Minibinder substitutions against an anti-sigma factor antagonist from Salinispora arenicola

The target is an anti-sigma factor antagonist from Salinispora arenicola, or possibly one domain of that protein.

Target sequence: MGKRGDRFYIEVSERGRVVDVRATGEVDIATVGALRSVLWAAPADSVLRLDLTGVRVLSAAGVRALVAAHLRLRAGGGELVLVRPGPTVARVLRATGLHRVVRVVTDAPDPIADRALIAA

The site comprises an exposed strand near the target's N-terminus, the neighboring helix and nearby loops. The starting binder, 89 residues long, pairs its own short strand with the target's and lays its first and third helices against the target helix.

Starting binder: SILVIRFPKPVVEFGKINLEFEQELEKASPEELEKIKKKYEKKRKDLYKRAMKKLKEKGASEEELQQLRNQYLWFMRMARKMFEYFKSQ

Folding the sequences together gives this model.
Amino acid sequence: MGKRGDRFYIEVSERGRVVDVRATGEVDIATVGALRSVLWAAPADSVLRLDLTGVRVLSAAGVRALVAAHLRLRAGGGELVLVRPGPTVARVLRATGLHRVVRVVTDAPDPIADRALIAA
Amino acid sequence: SILVIRFPKPVVEFGKINLEFEQELEKASPEELEKIKKKYEKKRKDLYKRAMKKLKEKGASEEELQQLRNQYLWFMRMARKMFEYFKSQ
């Protein structure tokens, strides 16, 4: 269901100072500008939780976008948190050292999925 | 509220334009900012016009046309946030 429209997409939910973002698909040079635009929408004092469960590819451009978001949020008093990277993405985070400077969480609930359940 | 952004090809190109815009603003002197803003306003508008024409030629529904229009406005709004940030530096 929805096969043609589900190649790459971003879902955003904002509650107070917490911004939940879920990206799905491949984060590469073709898609990173859209992700970066969404990251700009988050207030600099927010805790931005980026759910990577559905991300199959994280390119060097994607890593640079995450570093830039991390620095902006930190300077504003907020924080970037990476949530549930799959094995391939986790290897990229380790290889680049990003896991040392950005918090990575592997067992957090999916607040966007839980929102649908709460609304029912 | 949940915002879902699904990216047909023109929306991905809007993202590329905004990335370039941000990069140019970051390197610019204060005197250059307005010229850069106008340059990228034209790039986004030209892309929007081409994408809208193509959708109309394909017989796209009014809902699809409105989706493209809303996405264009959304990317314009984000570009404005970028501009105001760099102008205030």

All structures and outcomes here are computed predictions, and none has been measured experimentally. Each candidate is made from and compared with the template, the best design up to that point. Substitutions are always in the binder.

(1) Changing methionine 78 to glutamate, in the third helix, is predicted to weaken binding. The methionine rests against target Ala41, whereas the glutamate candidate cannot be placed on the target with confidence. A likely cause is the cost of burying a carboxylate beside a methyl group that offers no polar partner. Met78 stays.

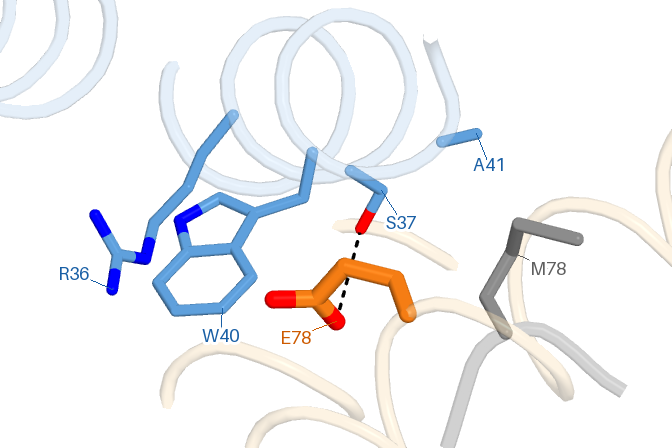
Methionine 78 to glutamate near target Ser37, Trp40 and Ala41, with the old side chain in gray, the new one in orange and target residues in blue. Each close-up shows one of several predicted models, with close polar atoms joined by dashes; the text goes by what most predictions agree on, which may be fewer bonds.

(2) Substituting valine 11 to leucine, in the first helix, is predicted to strengthen binding. Valine makes no consistent contact, but leucine reaches target Phe8 and Ala34. Its extra length probably lets it fill a nonpolar space between them. This candidate becomes the template.

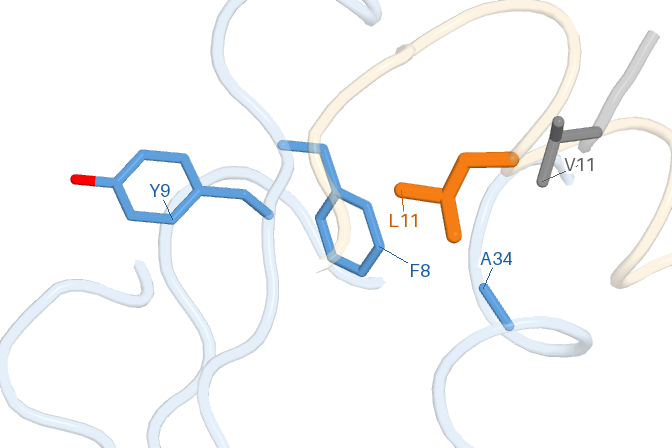
Valine 11 to leucine, with target Phe8, Tyr9 and Ala34.

(3) Asparagine 18 to valine, also in the first helix, is expected to hurt. The asparagine forms a hydrogen bond with target Ser37, which a valine side chain cannot do. No reliable arrangement emerges for the new complex, so the missing bond is only a plausible explanation. The template keeps Asn18.

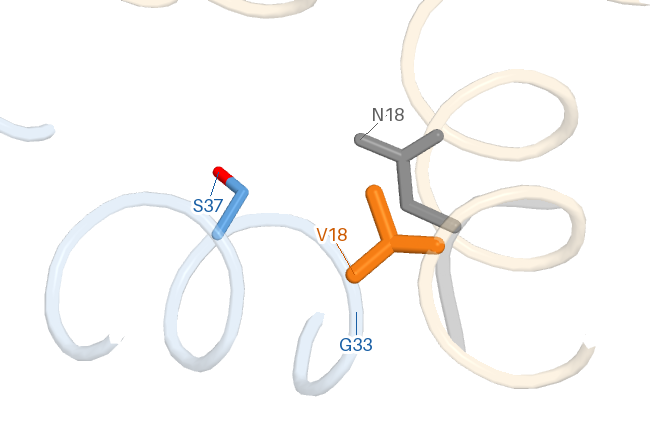
Asparagine 18 to valine, with target Gly33 and Ser37.

(4) Arginine 6 to tryptophan, in the loop after the binder's strand, is predicted to be neutral. Arginine lies against target Tyr9 and forms a salt bridge with target Glu11, while tryptophan only grazes Tyr9. Binder Phe75 also loses contact with target Ala34. These interactions appear to contribute little here, and the substitution is not kept.

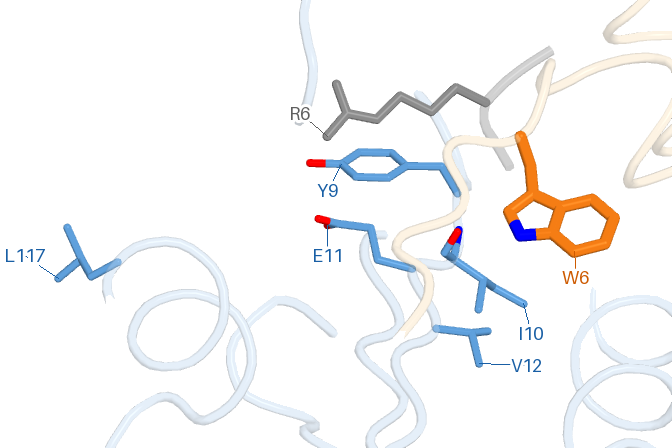
Arginine 6 to tryptophan, with target Tyr9, Ile10, Glu11 and Val12.

(5) Together, isoleucine 5 to leucine, aspartate 46 to glutamate and methionine 76 to lysine are predicted to improve binding greatly. In the strand, Leu5 keeps the backbone hydrogen bond to target Ile10 and adds nonpolar contact with that residue. Positions 46 and 76, in the second and third helices, have no lasting target contact before or after. Binder Ile2 now meets target Ile112 and binder Leu19 meets target Gly33, while binder Arg6 leaves target Tyr9. A better fit at Leu5 is plausible, but its share cannot be separated from the others. All three enter the template.

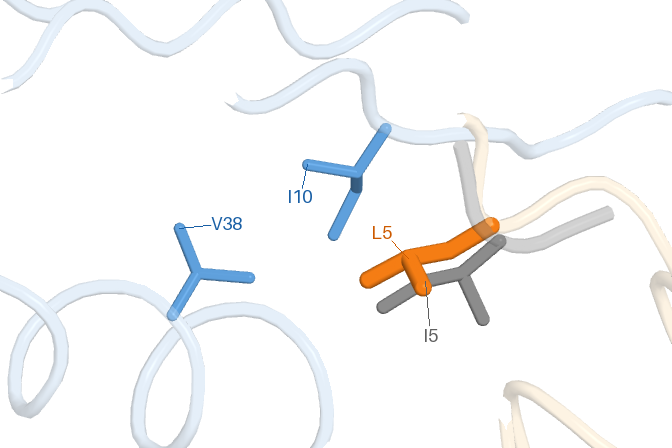
Isoleucine 5 to leucine, with target Ile10 and Val38.

(6) Predicted affinity is much lower with isoleucine 2 to valine, lysine 81 to methionine and methionine 82 to alanine. In the template, Ile2 touches target Ile112 and Arg115. In the third helix, Lys81 lies along target Trp40 and hydrogen-bonds to the backbone of target Ala41, and Met82 covers target Ser37 and Trp40. The candidate has no dependable modelled position. Shortening two nonpolar side chains and removing a hydrogen-bond donor could each contribute, and none of the substitutions is retained.

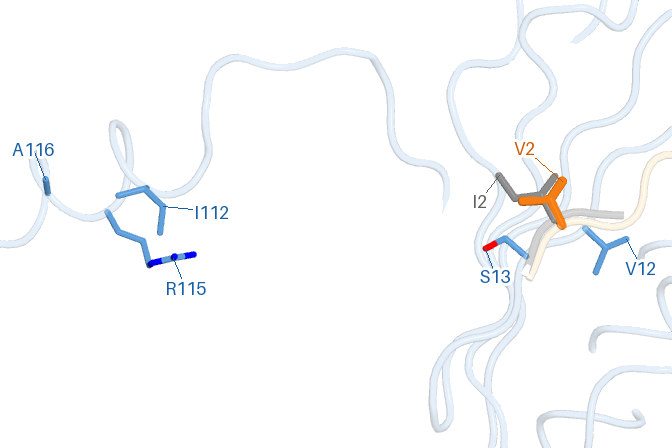
Isoleucine 2 to valine, with target Val12, Ser13, Ile112 and Arg115.

(7) The combination of isoleucine 2 to arginine, leucine 5 to valine and leucine 19 to phenylalanine is predicted to be strongly deleterious. Arg2 trades the contacts with target Ile112 and Arg115 for hydrogen bonds to target Ser13 and the Pro111 backbone, but comes near the like charge of target Arg15. Val5 loses the backbone bond to target Ile10 and only skims the strand. In the first helix, Phe19 spreads from target Gly33 onto Val32 and Arg36.

The binder shifts, regaining the contact of its Arg6 with target Tyr9 but losing those of its Arg77, Lys81 and Met82 with target Glu14, Trp40 and Ser37, respectively. The new contacts apparently do not compensate, though no single substitution can be blamed. The template stands.

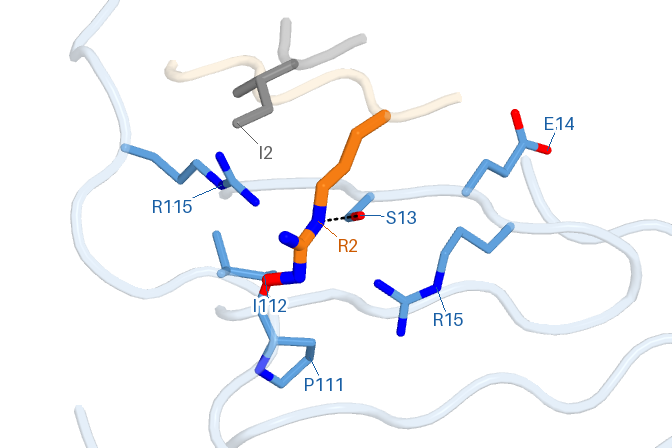
Isoleucine 2 to arginine, with the old binder overlaid on the new pose and target Ser13, Arg15, Pro111, Ile112 and Arg115 drawn.

(8) Valine 4 to leucine, leucine 11 to tyrosine and tryptophan 74 to tyrosine are jointly predicted to impair binding severely. Beforehand, Val4 in the strand touches target Glu11, Leu11 sits among target Phe8, Tyr9 and Ala34, and Trp74 in the third helix meets target Ser37 and Val38. The candidate's placement is too uncertain to read new contacts. Crowding at position 11 or a poorly accommodated hydroxyl on either tyrosine may be involved, and the set is dropped.

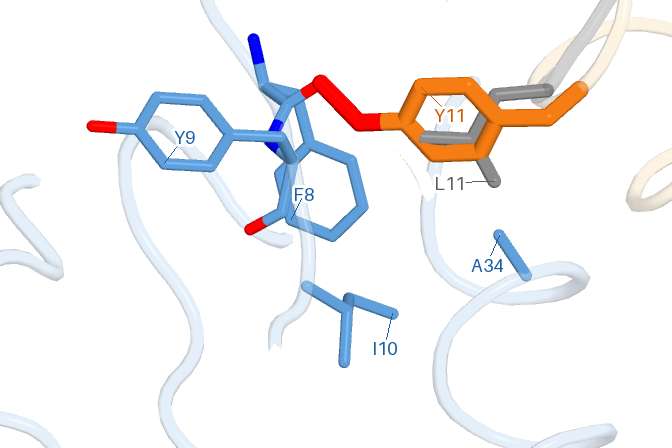
Leucine 11 to tyrosine, with target Phe8, Tyr9, Ile10 and Ala34.

(9) Arginine 77 to isoleucine, in the third helix, is expected to hurt considerably. Arginine forms a salt bridge with target Glu14, whereas the shorter, uncharged isoleucine has no regular partner. Binder Met78 and Lys81 gain contacts with target Val38 and Ala41, but binder Ile2, Trp74 and Met78 lose theirs with target Ile112, Ser37 and Trp40. The salt bridge may therefore help seat the whole helix. Arg77 remains.

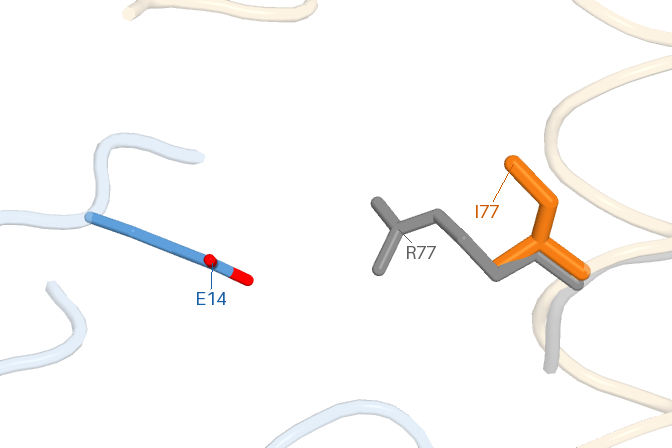
Arginine 77 to isoleucine, with target Glu14.

(10) With methionine 78 to leucine, predicted affinity is lower. Both side chains touch target Ser37, Trp40 and Ala41, so the local contacts do not explain the result. Elsewhere, binder Val12 gains target Phe8, binder Ile2 leaves target Ile112 and Arg115, and binder Asn18 loses its hydrogen bond. Taken with the glutamate result, this suggests that methionine suits the site by being both nonpolar and flexibly unbranched. The template is unchanged.

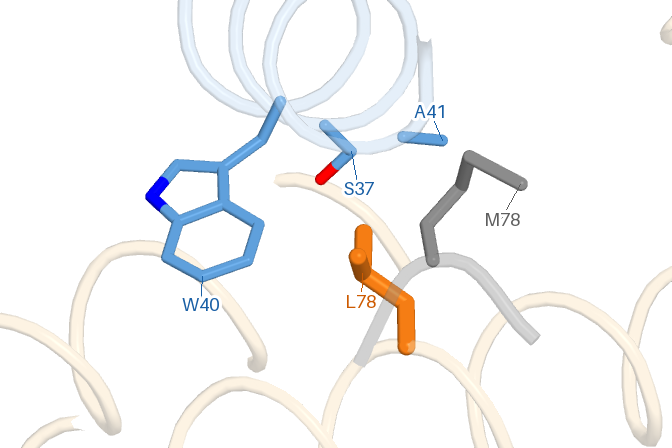
Methionine 78 to leucine, with target Ser37, Trp40 and Ala41.

(11) Glutamate 22 to lysine, in the first helix, is predicted to weaken binding sharply. Glutamate forms a salt bridge with target Arg36 and both touches and hydrogen-bonds to target Trp40. Lysine keeps only the surface contact with Trp40. The binder moves, and its Asn18, Leu19 and Trp74 lose contacts along the target helix. Reversing the charge probably turns attraction to Arg36 into repulsion while removing an acceptor for the tryptophan's ring NH. Glu22 is retained.

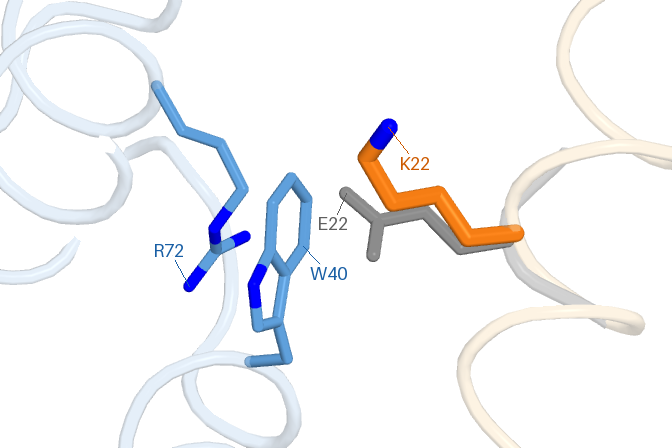
Glutamate 22 to lysine, with the old binder overlaid on the new pose and target Trp40 and Arg72 drawn.

(12) Isoleucine 2 to glutamine is predicted to be highly deleterious. Isoleucine, just ahead of the strand, nestles against target Ile112 and Arg115, while glutamine only brushes these and the target strand. Binder Ser1 gains a backbone hydrogen bond to target Glu14, but binder Trp74 and Lys81 lose contact with target Ser37 and Trp40. A sizeable nonpolar side chain seems to secure this end best, consistent with the earlier valine and arginine combinations. Ile2 stays.

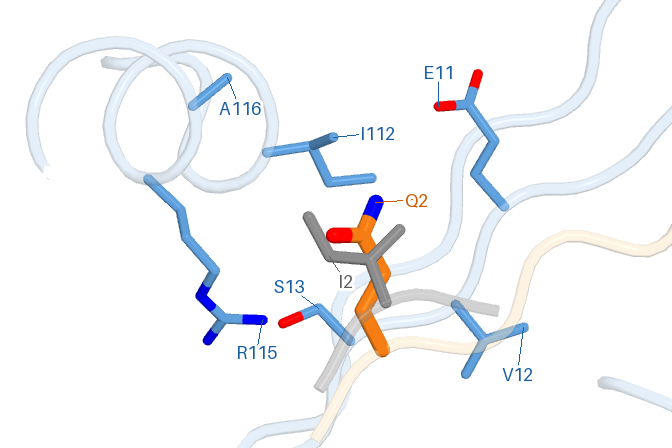
Isoleucine 2 to glutamine, with target Val12, Ser13, Ile112 and Arg115.

(13) Predicted affinity is far lower for asparagine 18 to serine. The hydrogen bond to target Ser37 disappears, and the serine hardly reaches that residue or target Gly33. Binder Leu19 and Lys81 also lose contact with target Gly33 and Trp40. Considered alongside valine, this suggests that the position needs both a polar group and enough length to deliver it. The substitution is discarded.

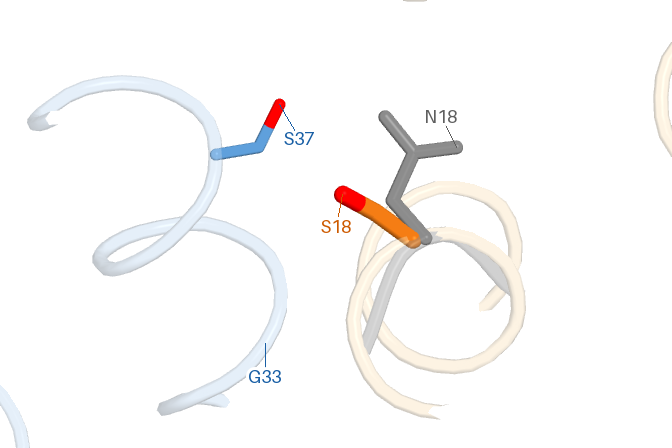
Asparagine 18 to serine, with target Gly33 and Ser37.

(14) Tryptophan 74 to phenylalanine is predicted to strengthen binding substantially. Tryptophan touches target Ser37 and Val38, while phenylalanine keeps Val38 and exchanges Ser37 for target Val12 and Ala41. The smaller, wholly nonpolar ring probably fits better into the hydrophobic space between the target's strand and helix. Phe74 joins the template.

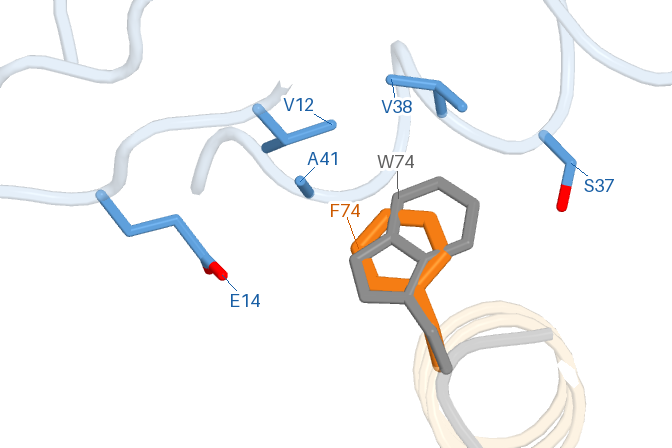
Tryptophan 74 to phenylalanine, with target Val12, Ser37, Val38 and Ala41.

(15) Leucine 11 to isoleucine is predicted to impair binding. Leucine contacts target Phe8 and Ala34, but its isomer makes only a glancing approach to Ala34. Binder Tyr85 gains contact with target Arg72 and binder Arg6 moves away from the like charge of target Arg7, apparently without offsetting the loss. Like valine, isoleucine branches close to the backbone, which may leave too little bulk at the far end. Leu11 is kept.

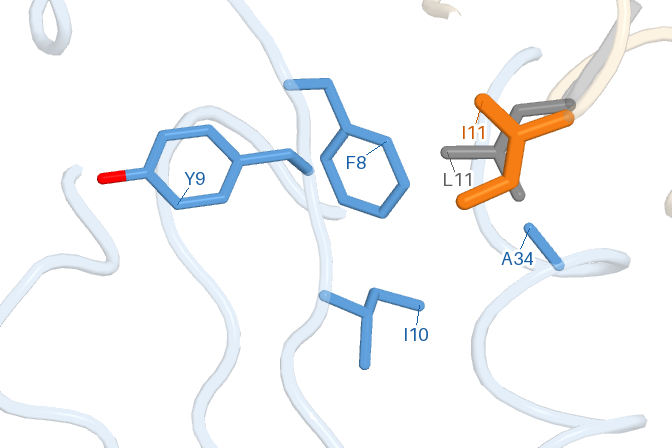
Leucine 11 to isoleucine, with target Phe8, Tyr9, Ile10 and Ala34.

(16) Combining leucine 3 to alanine, arginine 6 to glutamine and phenylalanine 74 to threonine is expected to hurt badly. Ala3 preserves the strand's backbone hydrogen bond to target Val12. Gln6 removes the like charge near target Arg7 but finds no partner, and Thr74 gives up target Val12, Val38 and Ala41. Binder Met78 moves from target Trp40 toward Val38, binder Leu19 leaves target Gly33, and the Arg77 salt bridge breaks. Vacating the space filled by Phe74 is a likely cause, although it is not isolated here. None of these is adopted.

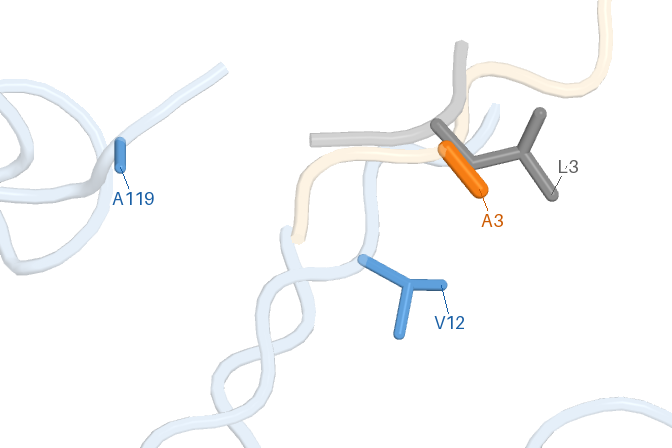
Leucine 3 to alanine, with target Val12 and Ala119.

(17) Proline 8 to lysine, glutamate 26 to alanine and lysine 58 to glutamine are together predicted to leave binding about the same. At the start of the first helix, proline only grazes target Phe8, whereas lysine lies against target Phe8 and Asp6 and hydrogen-bonds to the Asp6 backbone. Positions 26 and 58, in the first and second helices, stay clear of the target. The added contacts may be too exposed to matter, or may be offset by the other changes. The template is not replaced.

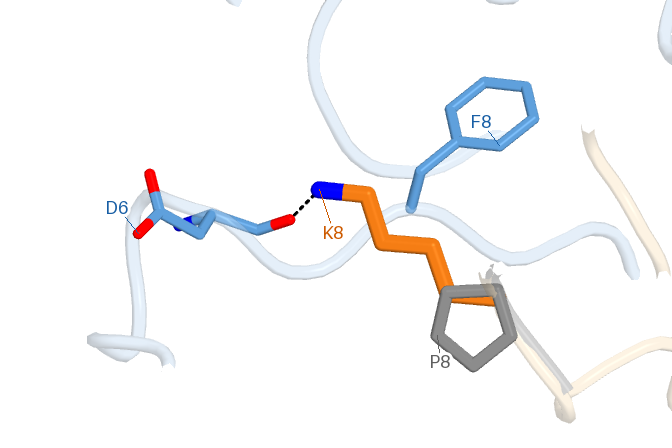
Proline 8 to lysine, with target Asp6 and Phe8.

The best design overall is candidate 14, which carries Leu5, Leu11, Glu46, Phe74 and Lys76 in place of the starting residues. Its modelled interface is confident, and its predicted affinity is much higher than that of the starting binder.

Final binder: SILVLRFPKPLVEFGKINLEFEQELEKASPEELEKIKKKYEKKRKELYKRAMKKLKEKGASEEELQQLRNQYLFFKRMARKMFEYFKSQ

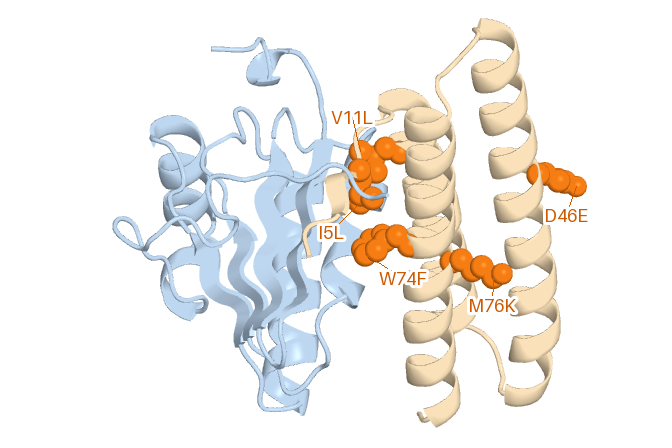
The final complex, with the target in pale blue, the binder in pale orange and side chains that differ from the start as orange spheres.

The predictions favor a binder whose strand pairs, through positions 3 and 5, with target Val12 and Ile10, backed by nonpolar side chains of the right shape. These are leucine at 11 for target Phe8 and Ala34, phenylalanine at 74 for target Val12, Val38 and Ala41, and methionine at 78 beside target Trp40. Isoleucine is preferred at 2, although its contacts are not evident in the final model. Leucine at 5 and the cover that binder Lys81 and Met82 give target Trp40 are supported only by combined substitutions.

The favored polar residues are binder Asn18 for target Ser37, Glu22 for target Arg36 and Trp40, and Arg77 for target Glu14. The predictions argue against shortening Asn18, reversing the charge at 22 or removing it at 77, and placing glutamine at 2 or glutamate at 78. They also disfavor treating hydrophobic residues as interchangeable, since valine or isoleucine at 11, tryptophan at 74 and leucine at 78 are each expected to bind less well than the residue in the final design.